# Fitting a minibinder to a RES domain protein

How does a binder cover greasy side chains without stranding the charged groups beside them? Burying hydrocarbon is usually favorable, but a polar group stripped of water needs a new partner. This site on a RES domain-containing protein from Phyllobacteriaceae presents both kinds of surface.

Target sequence: MRLWRISNFADLSGRGGMLIDGRWHRQGTPIVYCTDHPSTALLEILVHATRQTVPETYQLIEIDVPEGIETIEPVIGDGWDKDVESTRRQGADFLSANRHALMKIPSAIMPKASNYLLNPNHDDAPRITIAGVYRYPFDSRLIK

Starting binder, 87 residues: QEEREEIIEEAKDFLKELKKAIKNGDDTFFASAYKEAKRLMKELRKYPDSEEARAIKLEILKNMLQFMLNYGGLIDNPKFDELLKLQ

Here is the predicted structure of the unmutated complex.
Amino acid sequence: MRLWRISNFADLSGRGGMLIDGRWHRQGTPIVYCTDHPSTALLEILVHATRQTVPETYQLIEIDVPEGIETIEPVIGDGWDKDVESTRRQGADFLSANRHALMKIPSAIMPKASNYLLNPNHDDAPRITIAGVYRYPFDSRLIK
Amino acid sequence: QEEREEIIEEAKDFLKELKKAIKNGDDTFFASAYKEAKRLMKELRKYPDSEEARAIKLEILKNMLQFMLNYGGLIDNPKFDELLKLQ
Repeated sequence: MRLWRISNFADLSGRGGMLIDGRWHRQGTPIVYCTDHPSTALLEILVHATRQTVPETYQLIEIDVPEGIETIEPVIGDGWDKDVESTRRQGADFLSANRHALMKIPSAIMPKASNYLLNPNHDDAPRITIAGVYRYPFDSRLIK
Repeated sequence: QEEREEIIEEAKDFLKELKKAIKNGDDTFFASAYKEAKRLMKELRKYPDSEEARAIKLEILKNMLQFMLNYGGLIDNPKFDELLKLQ
């Protein structure tokens, strides 16, 4: 399986999780957020960028998930995107239980797409590797 | 007036440290950067007619976006949305 991420640092250490909260984690724990398609990763940047703040280029990271990596697929109820306490609890449970390297989660910006949480502390995490690193310009037509 | 100038100076000092931390990859500064950015955005927002306050808010947002792209914190991240609302 291929996963995707836009980041200026090409690593899977989850250091960003130590530095800031996200929807599925609280600051202080390693975690990597990935998308199931490179277009979804780009959309995640575009919803946070304005014409005045968008960077000139972005770095796209291709991630290889080999066969046999187990993924937990939690039951996610309606309204999850408006209940950060619930999603952070589910992310915290995934990380602390440490039974799976990956958790499949819905995408708030693309309803038919899935995002994935990677737990860098799981024993299978070293098998999940960067397959490619690419840098592209932002197409100016994407930001109005 | 004096309050506006003081907040602008605080924000300039924060931007200097944020840009330096981004350049050097200084993780110890990033732990508090979001909270300070949010506080300064709230204070600067009190002066909507000030061109300088508006420019500094934009600089804060630009550098915070760069920080989050360095560490991949933008995927589905409500924290950055909170900063955008203070624009």

Structures and outcomes here are computed rather than measured, with each change judged from a predicted interface. Each trial alters the current lead, initially the starting binder. Mutated residues always belong to the binder, and the partners they touch belong to the target.

## 1. Leu65 and Gly73

What happens with methionine in place of Leu65 and isoleucine in place of Gly73? Leu65, in helix 3, rests on Thr53, while Gly73, in the following loop, has no steady partner.

Result: The pair is expected to enhance affinity and becomes the current lead. Met65 adds His48 and Ala49, and Ile73 covers Gly16 and Ile20. Both plausibly bury more nonpolar surface.

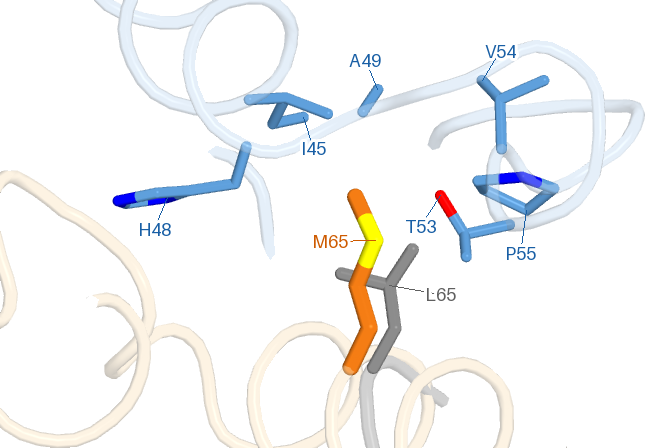
Methionine (orange) in place of Leu65 (gray), with target residues including His48, Ala49 and Thr53 in blue. Here and below, any dashes link polar atoms that lie close in one sampled model; the discussion ignores those that don't recur across predictions.

## 2. Lys62 and Ile75

How do asparagine in place of Lys62 and glutamate in place of Ile75 fare? Lys62 meets Thr53 from helix 3, and the loop's Ile75 lies against Tyr33 and Glu44.

Result: The calculation strongly disfavors them. Asn62 gains a hydrogen bond to the Gln52 backbone, but Glu75 sits against Glu44, where like charges probably repel.

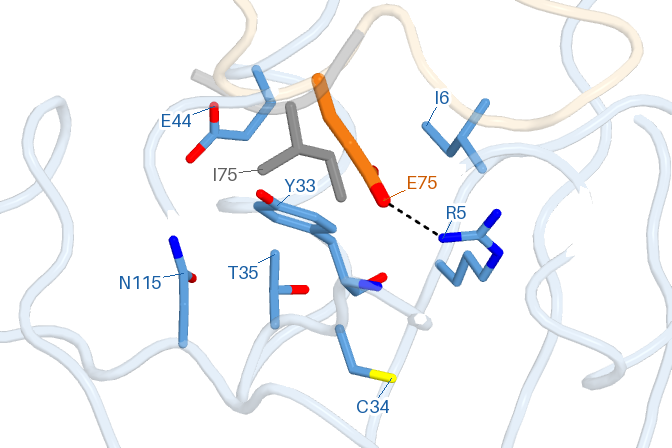
Glutamate in place of Ile75, near target Tyr33 and Glu44.

## 3. Ile73 and Phe80

What about histidine in place of Ile73 and lysine in place of Phe80? Ile73 covers Gly16 and Ile20, and Phe80, in helix 4, leans on His48.

Result: This design underperforms badly in silico. His73 and Lys80 hydrogen-bond to the backbones of Asp21 and Glu44 respectively, but leave Gly16 and His48. The new bonds may not repay the lost packing.

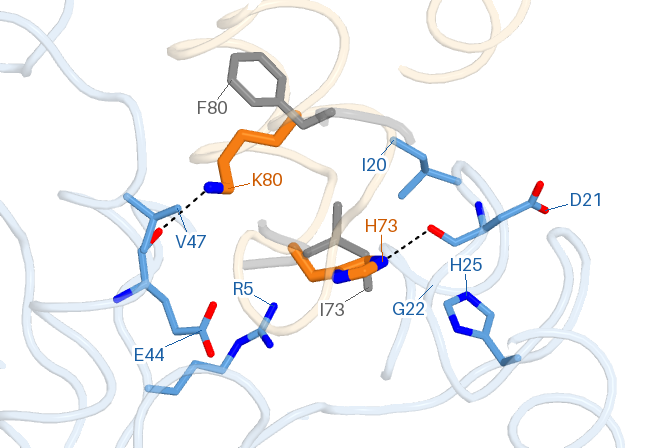
Histidine and lysine in place of Ile73 and Phe80, near target Asp21 and Glu44.

## 4. Leu58 and Leu74

What does alanine in place of both Leu58 and Leu74 do? Leu58 touches Gln52 from helix 3, and Leu74 touches His48 from the loop.

Result: The mutations are expected to hurt. Ala58 still reaches Gln52, but Ala74 only grazes Glu44 and His48, suggesting that a methyl group is too short there.

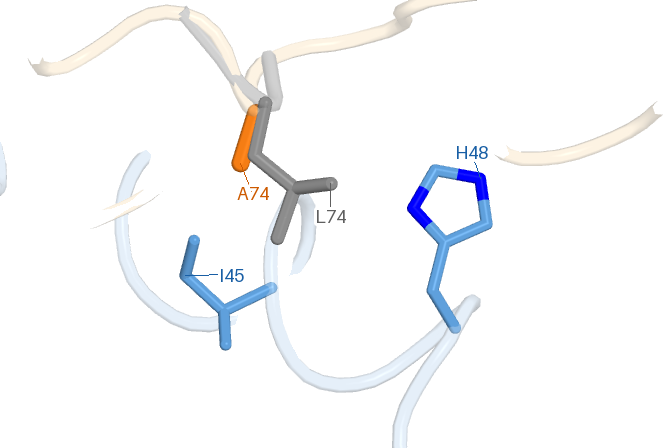
Alanine in place of Leu74, beside target Ile45 and His48.

## 5. Ala31 and Tyr71

What follows from serine in place of Ala31 and asparagine in place of Tyr71? In helix 2, Ala31's backbone bonds to Gln27. Tyr71, ending helix 3, contacts Arg5, Phe9, Arg15, Gly16 and Leu19.

Result: The pair is expected to reduce affinity sharply. Ser31 loses the Gln27 bond, and Asn71 gives up Arg15 and Gly16, probably because a small amide cannot span the ring's footprint.

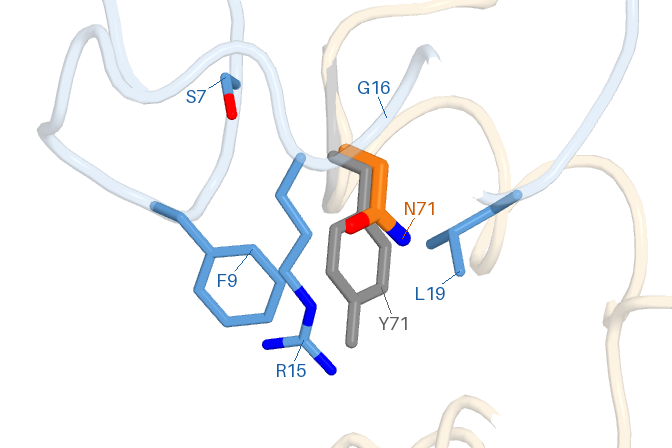
Asparagine in place of Tyr71, among target Phe9, Arg15, Gly16 and Leu19.

## 6. Asp27 and Lys62

How does glycine in place of both Asp27 and Lys62 compare? Asp27, in helix 2, forms a salt bridge with Arg15 and touches Leu19, while Lys62 meets Thr53.

Result: It is heavily disfavored by the calculation. The salt bridge disappears and little packing survives at either position. Glycine may also loosen both helices.

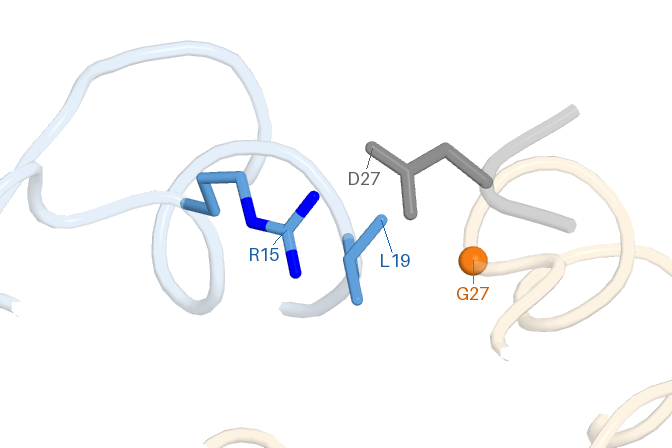
Glycine in place of Asp27, opposite target Arg15 and Leu19.

## 7. Gly72, Ile73, Lys79 and Phe80

What about asparagine in place of Gly72 and Ile73, with tyrosine in place of Lys79 and Phe80? Gly72's backbone bonds to Arg5, and Ile73 covers Gly16 and Ile20. In helix 4, Lys79 pairs with Asp21 and Phe80 meets His48.

Result: Together they are expected to hurt greatly. Asn72 loses the backbone bond, Asn73 leaves Gly16, and Tyr79 trades a salt bridge for a hydrogen bond, while Tyr80 keeps His48. Any of these losses could matter.

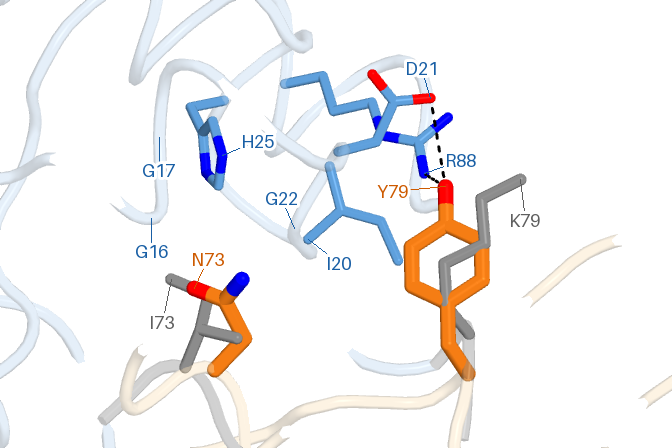
Tyrosine and asparagine in place of Lys79 and Ile73, around target Ile20 and Asp21.

## 8. Ile75 and Leu84

How do phenylalanine in place of Ile75 and valine in place of Leu84 fare? Ile75 contacts Tyr33 and Glu44, and Leu84 reaches His48 from helix 4.

Result: The calculation favors this design, making it the current lead. Phe75 adds Cys34, Thr35 and Asn115, whereas the binder's Val84 has no lasting contact. The ring likely fills its pocket more completely, though neither mutation is tested alone.

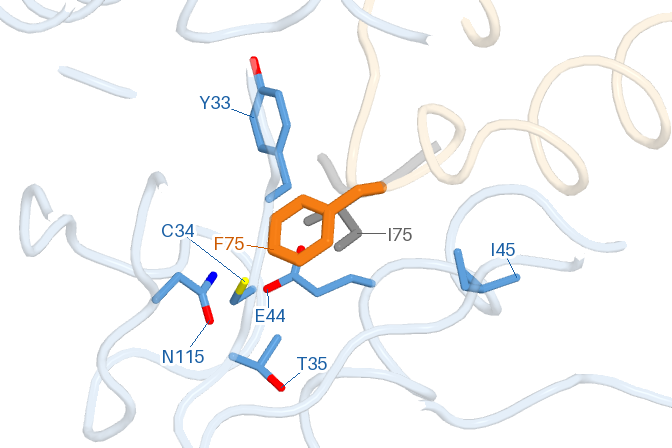
Phenylalanine in place of Ile75, among target Tyr33, Cys34, Thr35 and Asn115.

## 9. Phe14 and Leu58

What comes of threonine in place of Phe14 and valine in place of Leu58? Phe14, in helix 1, has no regular target partner, and Leu58 touches Gln52.

Result: Predicted affinity is essentially unchanged, so the current lead stays. Thr14 remains off the interface and Val58 keeps Gln52, a contact that seems undemanding about size.

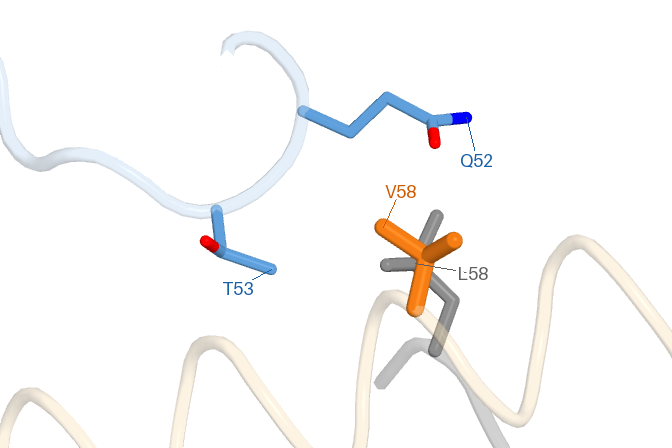
Valine in place of Leu58, beside target Gln52 and Thr53.

## 10. Phe30, Leu69, Tyr71 and Asn77

What happens with tyrosine in place of Phe30, isoleucine in place of Leu69, phenylalanine in place of Tyr71 and lysine in place of Asn77? Phe30 and Tyr71 share Leu19, Leu69 pairs backbones with Asn8, and the loop's Asn77 bonds to Asp21 and His48.

Result: The combination underperforms by a wide margin in silico. Both rings keep their partners, but Ile69 and Lys77 lose those hydrogen bonds, which may help position the loop.

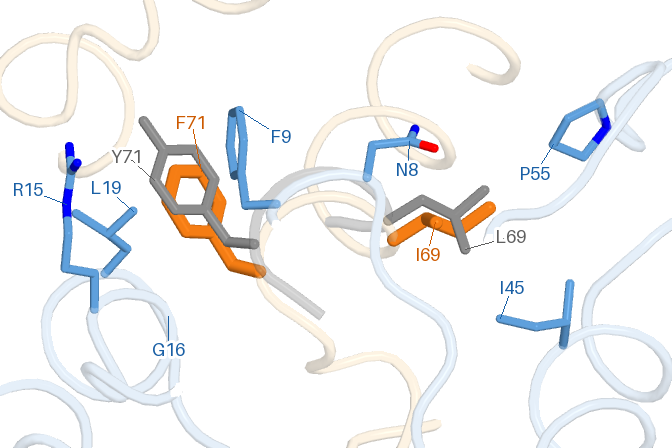
Phenylalanine and isoleucine in place of Tyr71 and Leu69, near target Asn8, Phe9 and Leu19.

## 11. Ala31 and Leu74

What do valine in place of Ala31 and proline in place of Leu74 do? Ala31 bonds to Gln27, while Leu74 nestles against Ile45 and His48, its backbone bonding to the latter.

Result: They are expected to reduce affinity. Val31 keeps its bond, but Pro74 abandons both partners for Tyr33. Proline's rigid ring and missing amide hydrogen may reshape the loop.

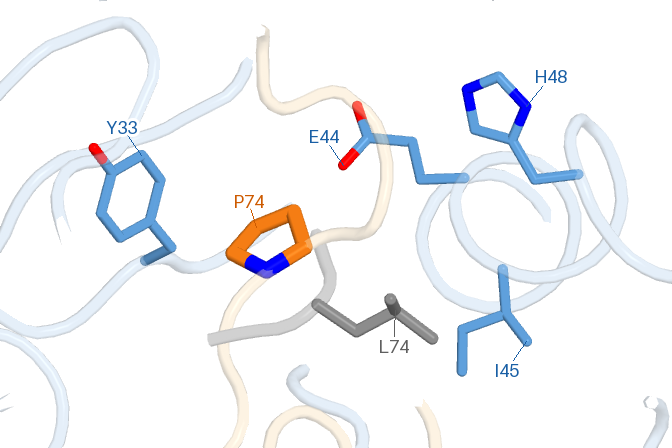
Proline in place of Leu74, with target Tyr33, Ile45 and His48.

## 12. Tyr34 and Phe75

What about glutamine in place of Tyr34 and arginine in place of Phe75? Tyr34 covers Ile20 from helix 2, and Phe75 occupies the pocket around Tyr33.

Result: The pair is disfavored by the calculation. Gln34 lets go of Ile20, and Arg75 loses Cys34, Thr35 and Asn115. Nearby target Arg5 may offset any attraction to Glu44.

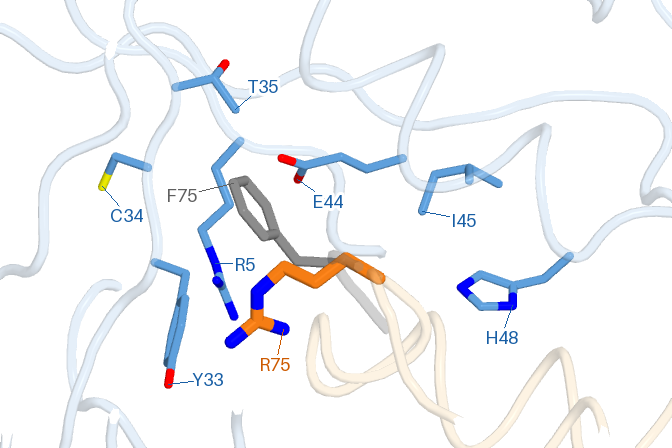
Arginine in place of Phe75, near target Arg5, Tyr33 and Glu44.

## 13. Ile8, Gly25, Ala31 and Lys62

What follows from valine in place of Ile8 and Ala31, alanine in place of Gly25 and isoleucine in place of Lys62? Ile8, in helix 1, and Gly25, in a loop, lack steady partners. Ala31 bonds to Gln27, and Lys62 lies along Gln52 and Thr53.

Result: This design outperforms the current lead in silico and replaces it. Ala25 reaches Phe9 and Ile62 rests on Thr53, while the valines gain no partners. Nonpolar packing may explain the gain, but the four effects cannot be separated.

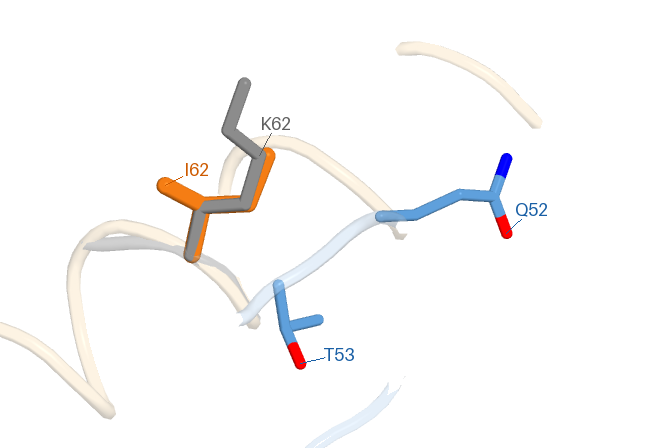
Isoleucine in place of Lys62, beside target Gln52 and Thr53.

## 14. Gln66 and Ile73

How do histidine in place of Gln66 and leucine in place of Ile73 compare? Gln66 brushes Asn8 from helix 3, and Ile73 covers Gly16 and Ile20.

Result: They are expected to hurt. Both keep the same partners, and contacts elsewhere come and go, leaving no clear explanation.

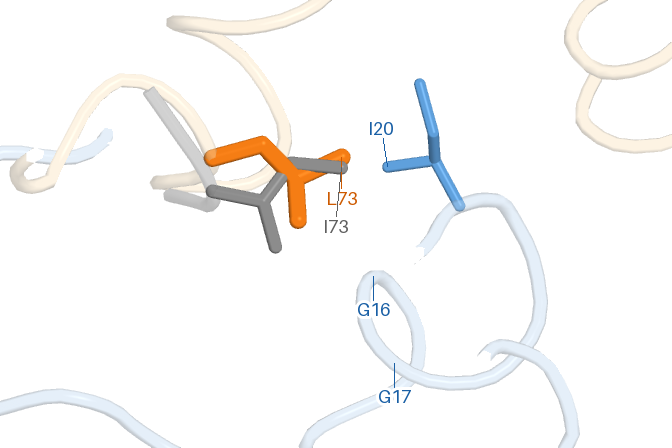
Leucine in place of Ile73, near target Gly16, Gly17 and Ile20.

## 15. Ala37, Ile62, Met65 and Leu74

What comes of glycine in place of Ala37, lysine in place of Ile62, arginine in place of Met65 and proline in place of Leu74? Ala37, in helix 2, is off the interface, while the others together cover Ile45, His48 and Thr53.

Result: The set underperforms in silico. Arg65 bonds to the backbones of Ile45 and Val47, but Lys62 hardly reaches the target and Pro74 again shifts to Tyr33. Lost packing probably outweighs the new bonds.

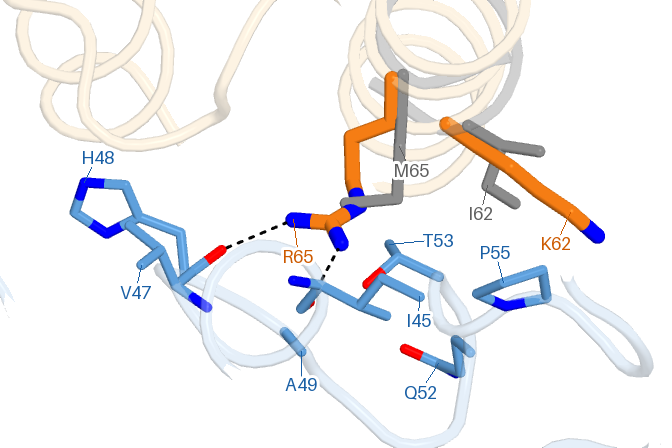
Arginine and lysine in place of Met65 and Ile62, near target Ile45, Val47 and Thr53.

## 16. Asp76 and Asn77

What happens with glutamate in place of Asp76 and glutamine in place of Asn77? In the loop, Asp76 forms a salt bridge with Arg23, pairs backbones with Glu44 and touches Ile109. Asn77 bonds to Asp21 and His48.

Result: The pair is expected to reduce affinity substantially. The Arg23 and Asp21 links survive, but those to Ile109 and His48 go. An extra methylene on each may disturb a close fit.

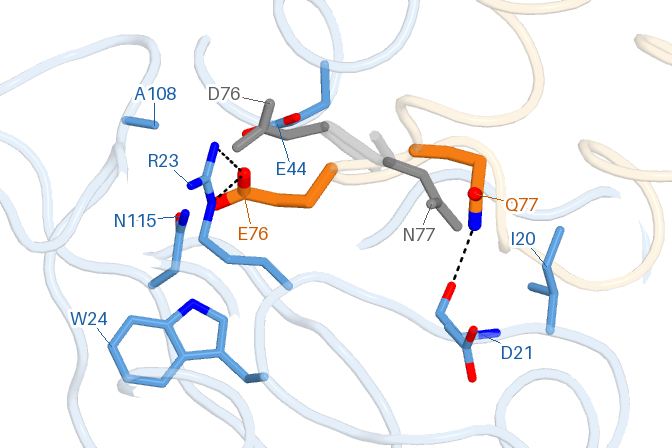
Glutamate and glutamine in place of Asp76 and Asn77, among target Asp21, Arg23 and Glu44.

## 17. Leu74 and Phe75

How do valine in place of Leu74 and leucine in place of Phe75 fare? Leu74 holds Ile45 and His48, and Phe75 fills the Tyr33 pocket.

Result: The calculation strongly disfavors them. Val74 loses Ile45 and the bond to His48, and Leu75 loses Cys34 and Asn115. The smaller side chains apparently underfill the site.

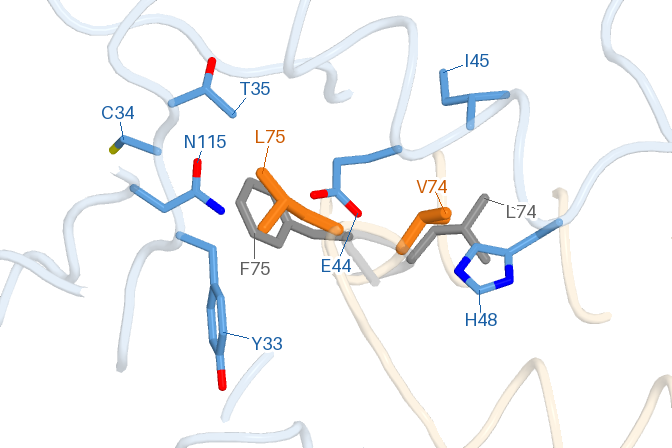
Leucine and valine in place of Phe75 and Leu74, near target Tyr33, Ile45 and His48.

## What this target wants

The best design comes from trial 13 and also carries the mutations of trials 1 and 8. It far outperforms the starting binder in silico, with a confidently predicted interface.

Final sequence: QEEREEIVEEAKDFLKELKKAIKNADDTFFVSAYKEAKRLMKELRKYPDSEEARAIKLEILINMMQFMLNYGILFDNPKFDELVKLQ

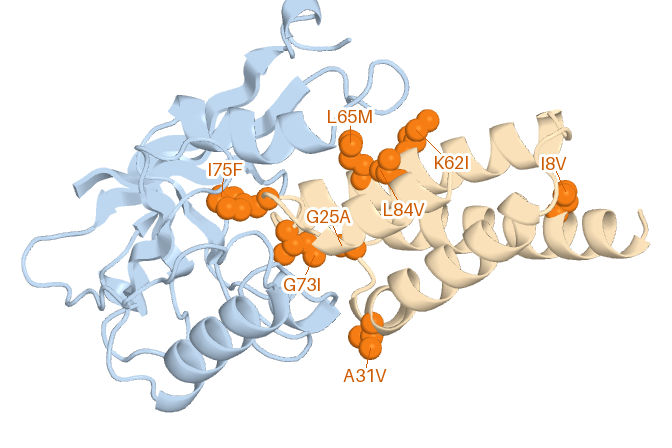
The final complex, with the target pale blue, the binder pale orange and mutated side chains as orange spheres.

The predictions favor an interface built around helix 3 and the following loop. Its nonpolar core has isoleucine at 73 against target Gly16 and Ile20, leucine at 74 against Ile45 and His48, and phenylalanine at 75 in the Tyr33 pocket. An aromatic ring at 71 and hydrophobic side chains at 62 and 65 extend that surface.

Around it, the favored design answers polar groups with partners: binder Asp27, Asp76 and Lys79 pair with target Arg15, Arg23 and Asp21, while binder Gly72 and Asn77 supply hydrogen bonds.

The predictions disfavor designs with either charge at 75, polar residues at 73, proline or smaller side chains at 74, or longer ones at 76 and 77. Because every trial combines mutations, each of these preferences remains an inference.